Designing a nanobody against a Variovorax FHA domain protein

An aspartate in a loop, beside a stretch of largely hydrophobic β-strand, marks this site on an FHA domain-containing protein from an unclassified Variovorax. The binder is a nanobody that meets the site mainly through CDR2 and CDR3.

Target sequence: MKRSLLRLDEGLSRLIVFSGAHALLGRDGVCDVVVSDTSVSRQHACIEMPDDAPAAIRDLHSLNGVFVNERLVDERQALQHLDVLKIGKTRFRFFEVESYRDSDLMISSS

Starting nanobody: QVQLVESVGGLVQPGDSLRLSCAASGPTFSRYAMAWFRQVPGKEREFVSHINRRGVTIYADSVEGRFTISRDSAKRTVYLQMNTLAPEDTAAYYCAASYRPRSIDIRESDFESWGQGTLVTVSS

A model of the two together, with the target as the first chain:
Amino acid sequence: MKRSLLRLDEGLSRLIVFSGAHALLGRDGVCDVVVSDTSVSRQHACIEMPDDAPAAIRDLHSLNGVFVNERLVDERQALQHLDVLKIGKTRFRFFEVESYRDSDLMISSS
Amino acid sequence: QVQLVESVGGLVQPGDSLRLSCAASGPTFSRYAMAWFRQVPGKEREFVSHINRRGVTIYADSVEGRFTISRDSAKRTVYLQMNTLAPEDTAAYYCAASYRPRSIDIRESDFESWGQGTLVTVSS
């Protein structure tokens, strides 16, 4: 399962591709997705991305909350492909696609 | 400071692929976020791709789906795989590194270390 965010409000750096089971979103430089917006808490939200289960977003007690499809997240919300996430004034579209590998030919030929 | 050396670029045809590498010297490679920028003469350097310490990658719109950034900590090297090259991709390509975590608003001024650049020419 391959997961990414497309930033909806910016034109320069728009696609963010995840490689781990968790991604931290926030204004603090320790985050995996660092958003330099004063409406975003230092450690605002965490996206959980297990290989064999639905992804989810968790609000980390942010000041301004986490929204999925314009609905405020209570603590944790399961994510579906094409969901729109909002932290502060920054918006992302969530993508979740099944991975495939053209390089399987390399493995097959050995 | 880390020293960065890009691989030799090249002259290619539209639709071709090319892989750039950037070798980093020094023991702290794993602490750096790495990026590729490019510059057409007379223009500002523009962001191409970024990879943080944990492997999260960010791409500019103009290269999404065609370019892939990756890193190999054992070889202290970052790569840029460039597929489906077009004349608009002609530029000097620069590898960059920073100790500081980067915003998704990746800017040239956020990077402390730069390679010398390597020219990629896509003929028409």

All structures and binding outcomes here are computed, and none has been measured. Numbering runs sequentially along each chain rather than following an antibody scheme. Every mutation is in the binder, and each trial starts from the best design so far.

Trial 1. In CDR2, V56 rests against target F18 and D32, while T57 pairs its backbone with target V17. If V56→P and T57→S were the only differences, would predicted binding remain the same?

Result: No, it would decrease, and both are dropped. No reliable pose emerges. Proline may distort the backbone next to the pairing with V17, but the two mutations are not tested separately here.

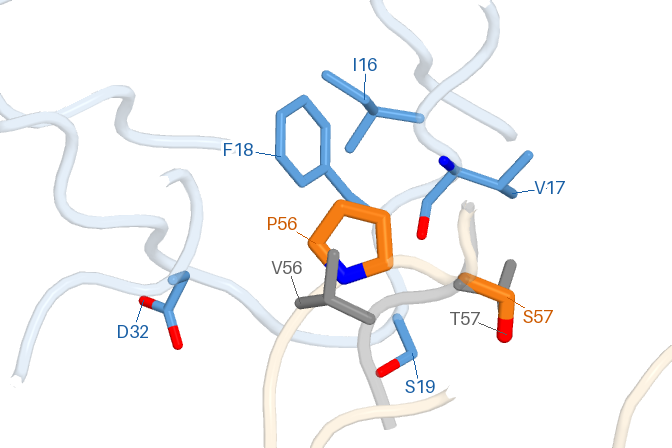
V56→P and T57→S overlaid on the earlier pose near target V17, F18 and D32, with old side chains gray, new ones orange and target residues blue. Throughout, dashed lines are the polar contacts of just the one model drawn; the text goes by what most predictions agree on, which may be fewer bonds.

Trial 2. R54 in CDR2 forms a salt bridge with target D32 and hydrogen bonds with target S19 and H22. Does predicted binding rise after R54→E?

Result: No, it falls, so R54 stays for now. The variant cannot be placed with confidence. Glutamate would put a negative charge beside D32, and repulsion is the likely cost.

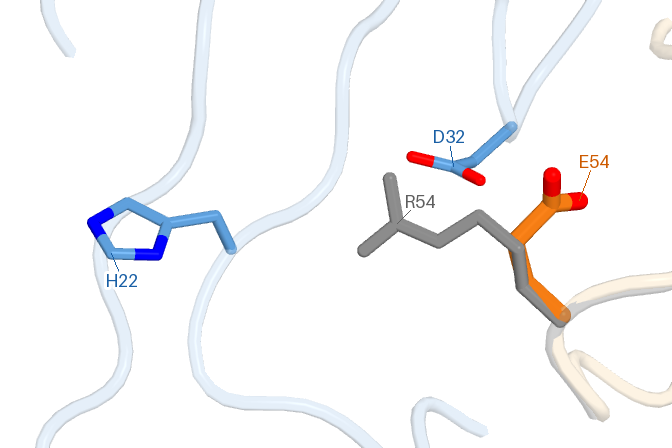
R54→E overlaid on the earlier pose near target H22 and D32.

Trial 3. R54 still holds its salt bridge with target D32, and T57 its pairing with target V17. Do R54→S and T57→S make this a weaker binder in the prediction?

Result: Not weaker; stronger, in fact, and both are kept. S54 hydrogen-bonds to D32, and S57 preserves the pairing. Binder N52 gains a hydrogen bond to the D32 backbone, while V56 loses touch with D32. Small polar groups may serve this aspartate as well as a long, flexible cation, though neither mutation can claim the gain alone.

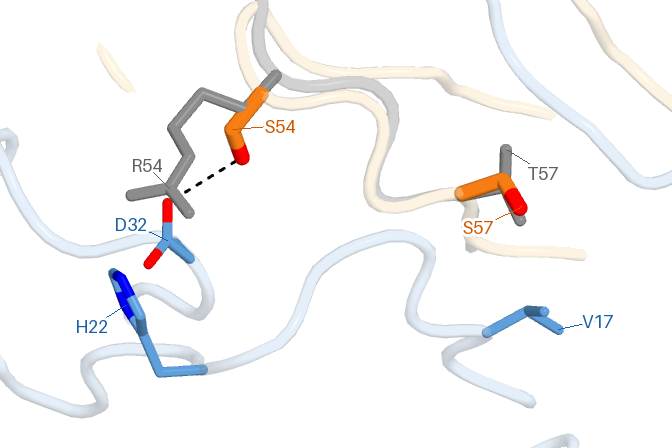
R54→S and T57→S with target V17, H22 and D32.

Trial 4. Y59 in CDR2 pairs its backbone with target L15 and lies against V17; S103 in CDR3 just grazes target V34 and S36. With Y59→F and S103→L, would predicted binding remain the same?

Result: No, it would decrease sharply, and both are discarded. There is no dependable pose. Each mutation removes a hydroxyl and leucine adds bulk, so either lost polarity or crowding could be responsible.

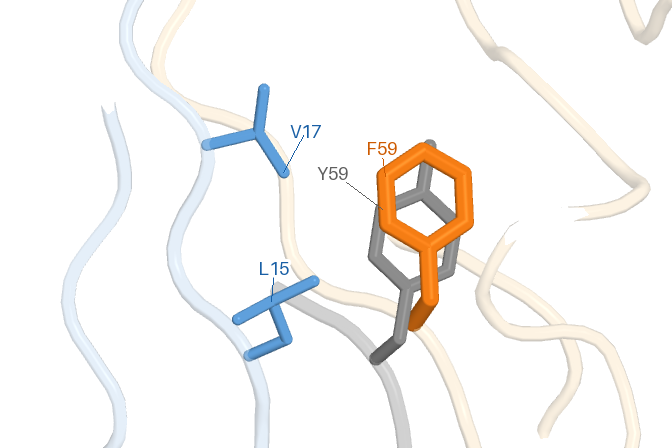
Y59→F with target L15 and V17.

Trial 5. S57 pairs with target V17, and D105 in CDR3 forms a salt bridge with target R7. Does predicted binding rise after S57→T and D105→N?

Result: No, it falls steeply, and neither is kept. The pose becomes uncertain. The starting design accommodates threonine at 57, so suspicion falls on losing the charge that faces R7, although that change is not isolated.

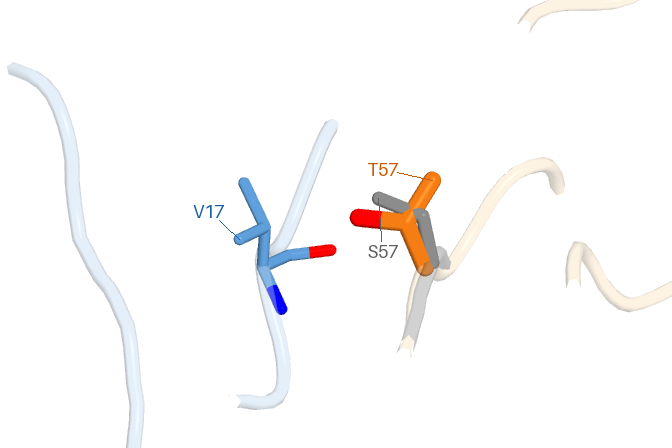
S57→T overlaid on the earlier pose beside target V17.

Trial 6. G55 in CDR2 makes a backbone hydrogen bond to target S19, and R102 in CDR3 only brushes target V34. Are G55→P and R102→L predicted to weaken the binder?

Result: No, it is far stronger, and both carry forward. P55 keeps the bond, and L102 also only brushes V34. Binder S54 and V56 now nestle against target D32, and S103 against V34, though S54 loses its backbone bond to S19. Proline may stiffen CDR2 in a useful shape, but this trial cannot divide the credit.

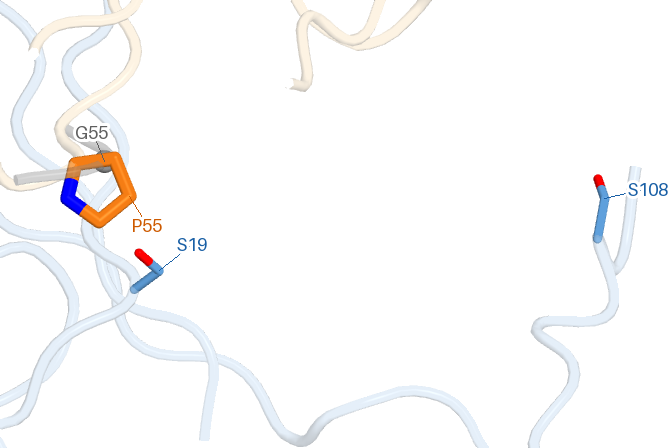
G55→P with target S19 and S108.

Trial 7. S57 engages target V17 through its backbone alone. If S57→F were the only difference, would predicted binding remain the same?

Result: No, it would increase, and F57 joins the best design so far. The pairing survives, and the ring lies against target V17 and S19. It probably covers strand surface that serine leaves exposed.

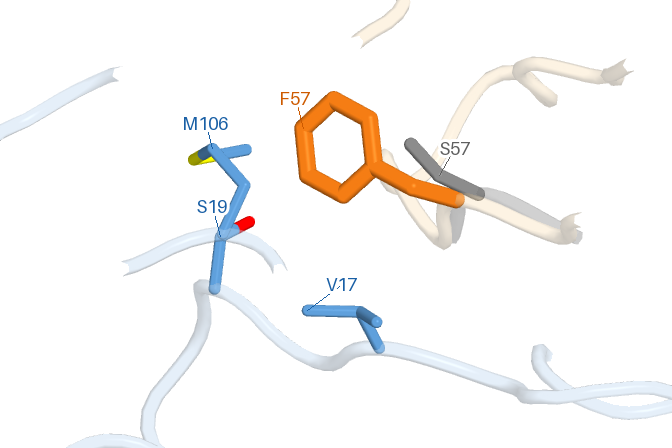
S57→F with target V17, S19 and M106.

Trial 8. S54 touches and hydrogen-bonds to target D32, while I106 in CDR3 makes a backbone hydrogen bond to target R14. Does predicted binding rise after S54→R and I106→V?

Result: No, it falls, and both are dropped. R54 restores the salt bridge with D32 and bonds to the backbone of target V30, and V106 keeps the bond to R14. However, binder I104 loses contact with target R7. Either mutation could be at fault, but regaining the salt bridge does not guarantee a better design.

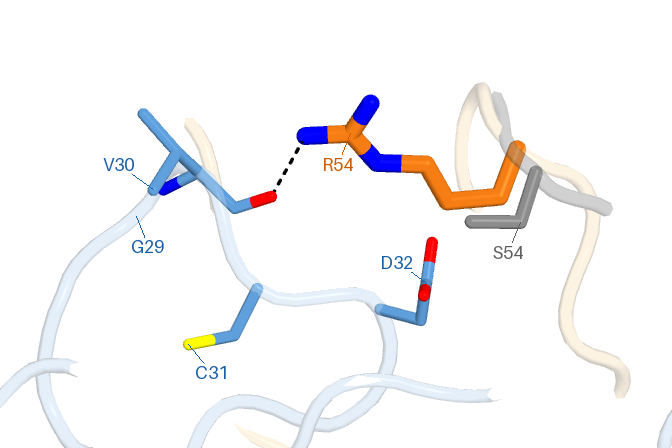
S54→R with target G29, V30, C31 and D32.

Trial 9. Y59 pairs with target L15 and rests its side chain on target V17. Does Y59→V give a weaker binder in the prediction?

Result: Yes, a much weaker one, so tyrosine stays. V59 keeps the pairing and touches L15, but no longer reaches V17. The long aromatic side chain seems to supply cover that backbone bonding cannot replace.

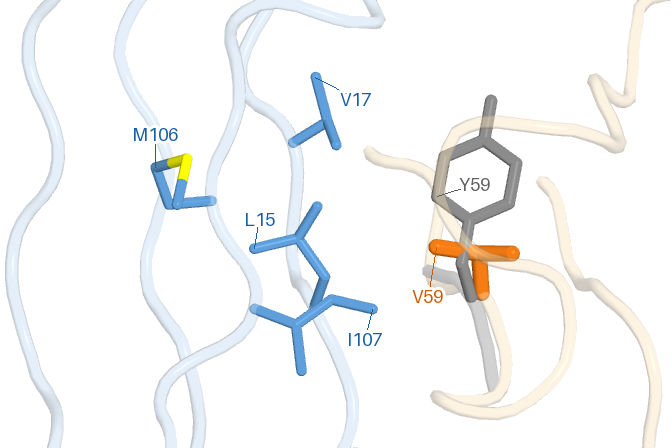
Y59→V with target L15, V17, M106 and I107.

Trial 10. Binder I106 meets target R14 through a backbone hydrogen bond. With I106→M as the only difference, would predicted binding remain the same?

Result: No, it would increase, and M106 is adopted. It makes the same bond, so the contacts do not explain the gain. An unbranched side chain may suit the loop better than isoleucine does.

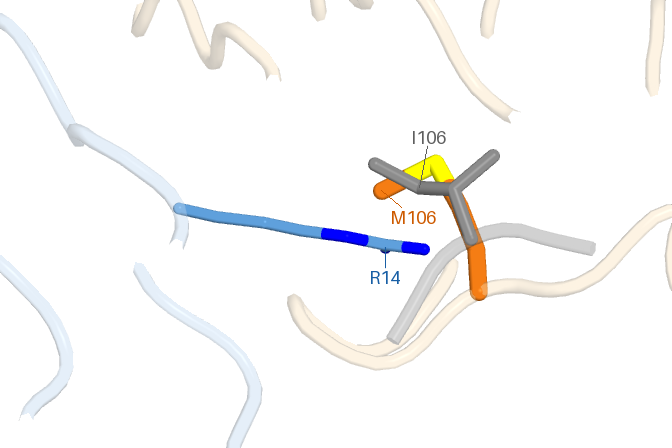
I106→M with target R14.

Trial 11. S103 sits against target V34 and hydrogen-bonds to its backbone; D105 forms a salt bridge with target R7 and touches L12. Does predicted binding rise after S103→E and D105→V?

Result: No, it falls a long way, and both are rejected. No trustworthy pose is found. Glutamate brings a charge toward the acidic loop carrying target D28 and D32, while valine removes the partner of R7. Either could account for the loss.

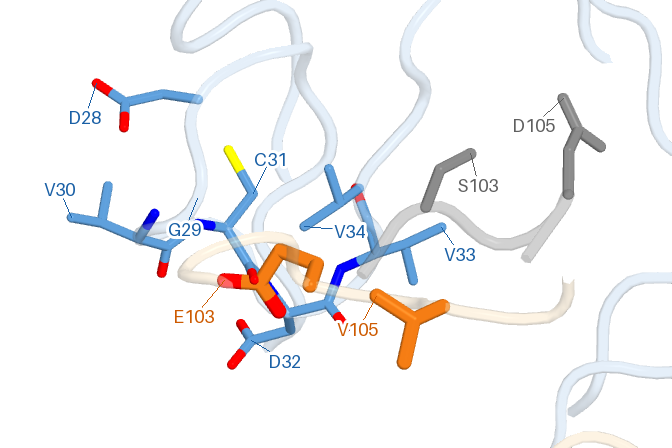
S103→E and D105→V overlaid on the earlier pose near target residues D28 to V34.

Trial 12. N52 in CDR2 hydrogen-bonds to the backbone of target D32. Is N52→D predicted to make the binder weaker?

Result: Yes, far weaker, and N52 remains. The pose shifts, and D52 forms a salt bridge with target R93 instead. Binder S54 loses its bond to D32, and F57 and I58 lose side-chain contact with target V17 and I16. Aspartate lacks the amide hydrogen-bond donor and probably repels D32.

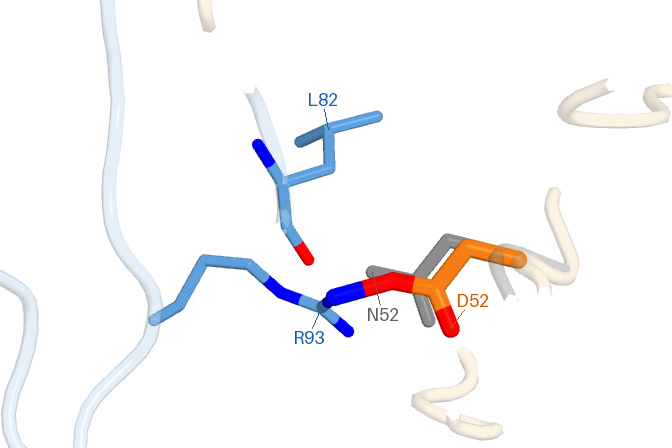
N52→D with target L82 and R93, the old binder overlaid on the variant's pose.

Trial 13. R107 in CDR3 has no consistent contact with the target. With R107→M, would predicted binding remain the same?

Result: Yes, it would remain about the same, so the mutation is not kept. M107 touches target L12, and binder I104 gains contact with target V33. These extra contacts apparently add little.

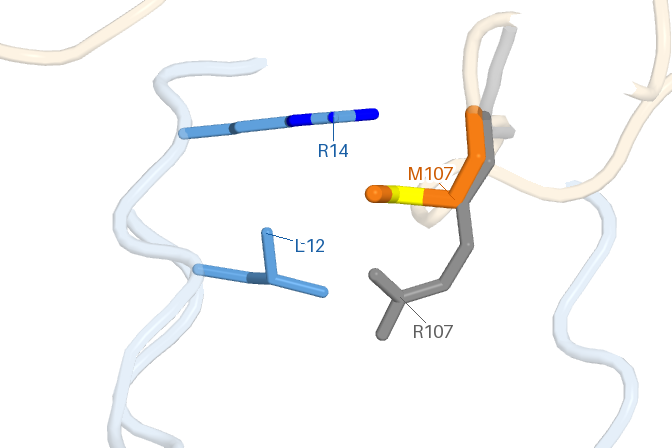
R107→M with target L12 and R14.

Trial 14. L102 only skims target V34. Does predicted binding rise after L102→Q?

Result: No, it falls, and leucine stays. Q102 skims V34 too, but bonds change elsewhere: binder D61 loses its backbone pairing with target S13, and the backbone bond to target R14 passes from M106 to D105. Leucine may act indirectly, by helping CDR3 hold its shape.

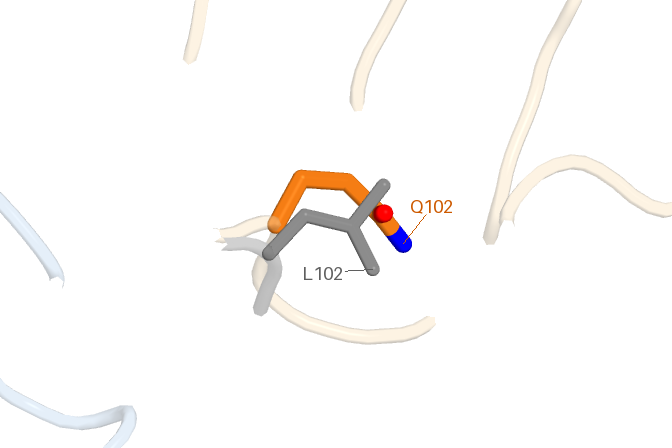
L102→Q, with no target residue close enough to be drawn.

Trial 15. Binder P55 and M106 make backbone hydrogen bonds to target S19 and R14, respectively. Do P55→G and M106→I weaken the binder in the prediction?

Result: Yes, greatly, and neither is kept. Both bonds persist, while binder D105 loses contact with target L12. The drop exceeds the gain from methionine in trial 10, which suggests that proline also contributes, perhaps through rigidity.

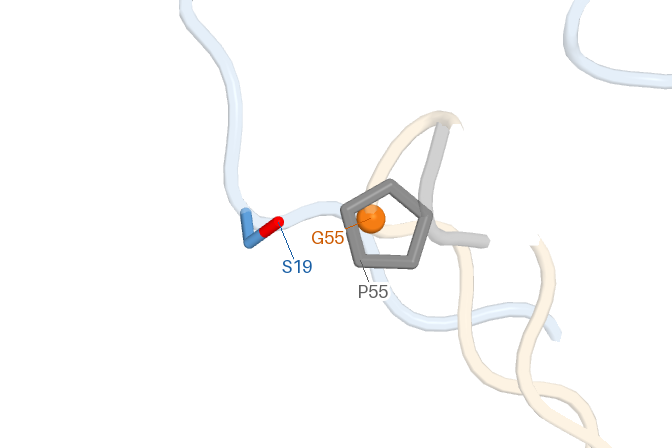
P55→G with target S19.

Trial 16. F57 pairs with target V17 and lays its ring against it. If F57→V were the only difference, would predicted binding remain the same?

Result: No, it would decrease, so F57 stays. V57 keeps both kinds of contact and P55 gains a backbone pairing with target S19, but binder N52 and S54 lose their hydrogen bonds to target D32. The larger ring may help seat the whole of CDR2.

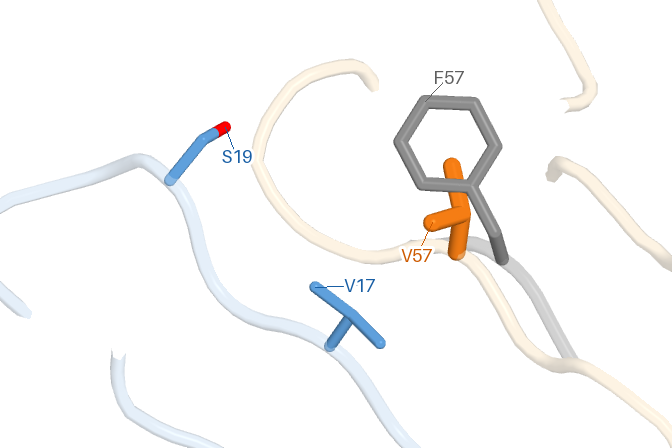
F57→V with target V17 and S19.

The best design overall comes from trial 10 and carries R54→S, G55→P, T57→F, R102→L and I106→M. Its modelled interface is confident, and it is predicted to bind far better than the starting nanobody.

Final nanobody: QVQLVESVGGLVQPGDSLRLSCAASGPTFSRYAMAWFRQVPGKEREFVSHINRSPVFIYADSVEGRFTISRDSAKRTVYLQMNTLAPEDTAAYYCAASYRPLSIDMRESDFESWGQGTLVTVSS

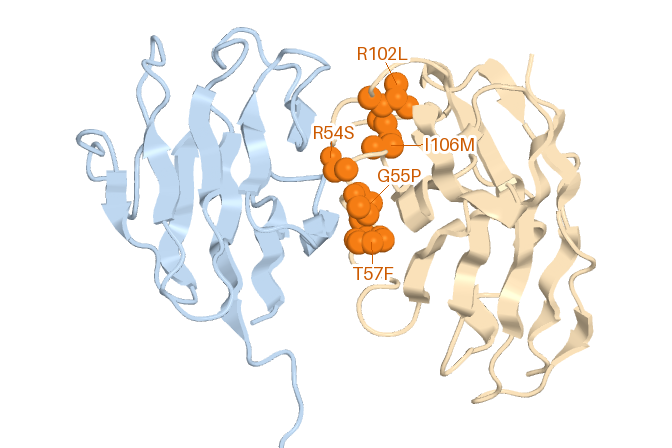
The whole final complex, with the target pale blue, the binder pale orange and side chains that differ from the start as orange spheres.

On this target, the predictions favor a binder that pairs its backbone with the strand at L15 and V17 and covers it with aromatic side chains, here F57 and Y59. Around target D32 they favor small, neutral polar groups, as in N52 and S54, followed by proline at 55. In CDR3, the untested I104 sits against target R7, I16 and F92 and pairs with V34. It is flanked by a small S103 and by D105, which faces R7, although both are varied only alongside other mutations. Leucine is preferred to glutamine at 102 and methionine to isoleucine at 106, apparently for indirect reasons.

The predictions argue against acidic side chains at binder positions 52 and 54 and against shrinking 57 or 59 to valine. Less certainly, they also disfavor proline at 56, glycine at 55, bulk at 103 and removing the charge at 105.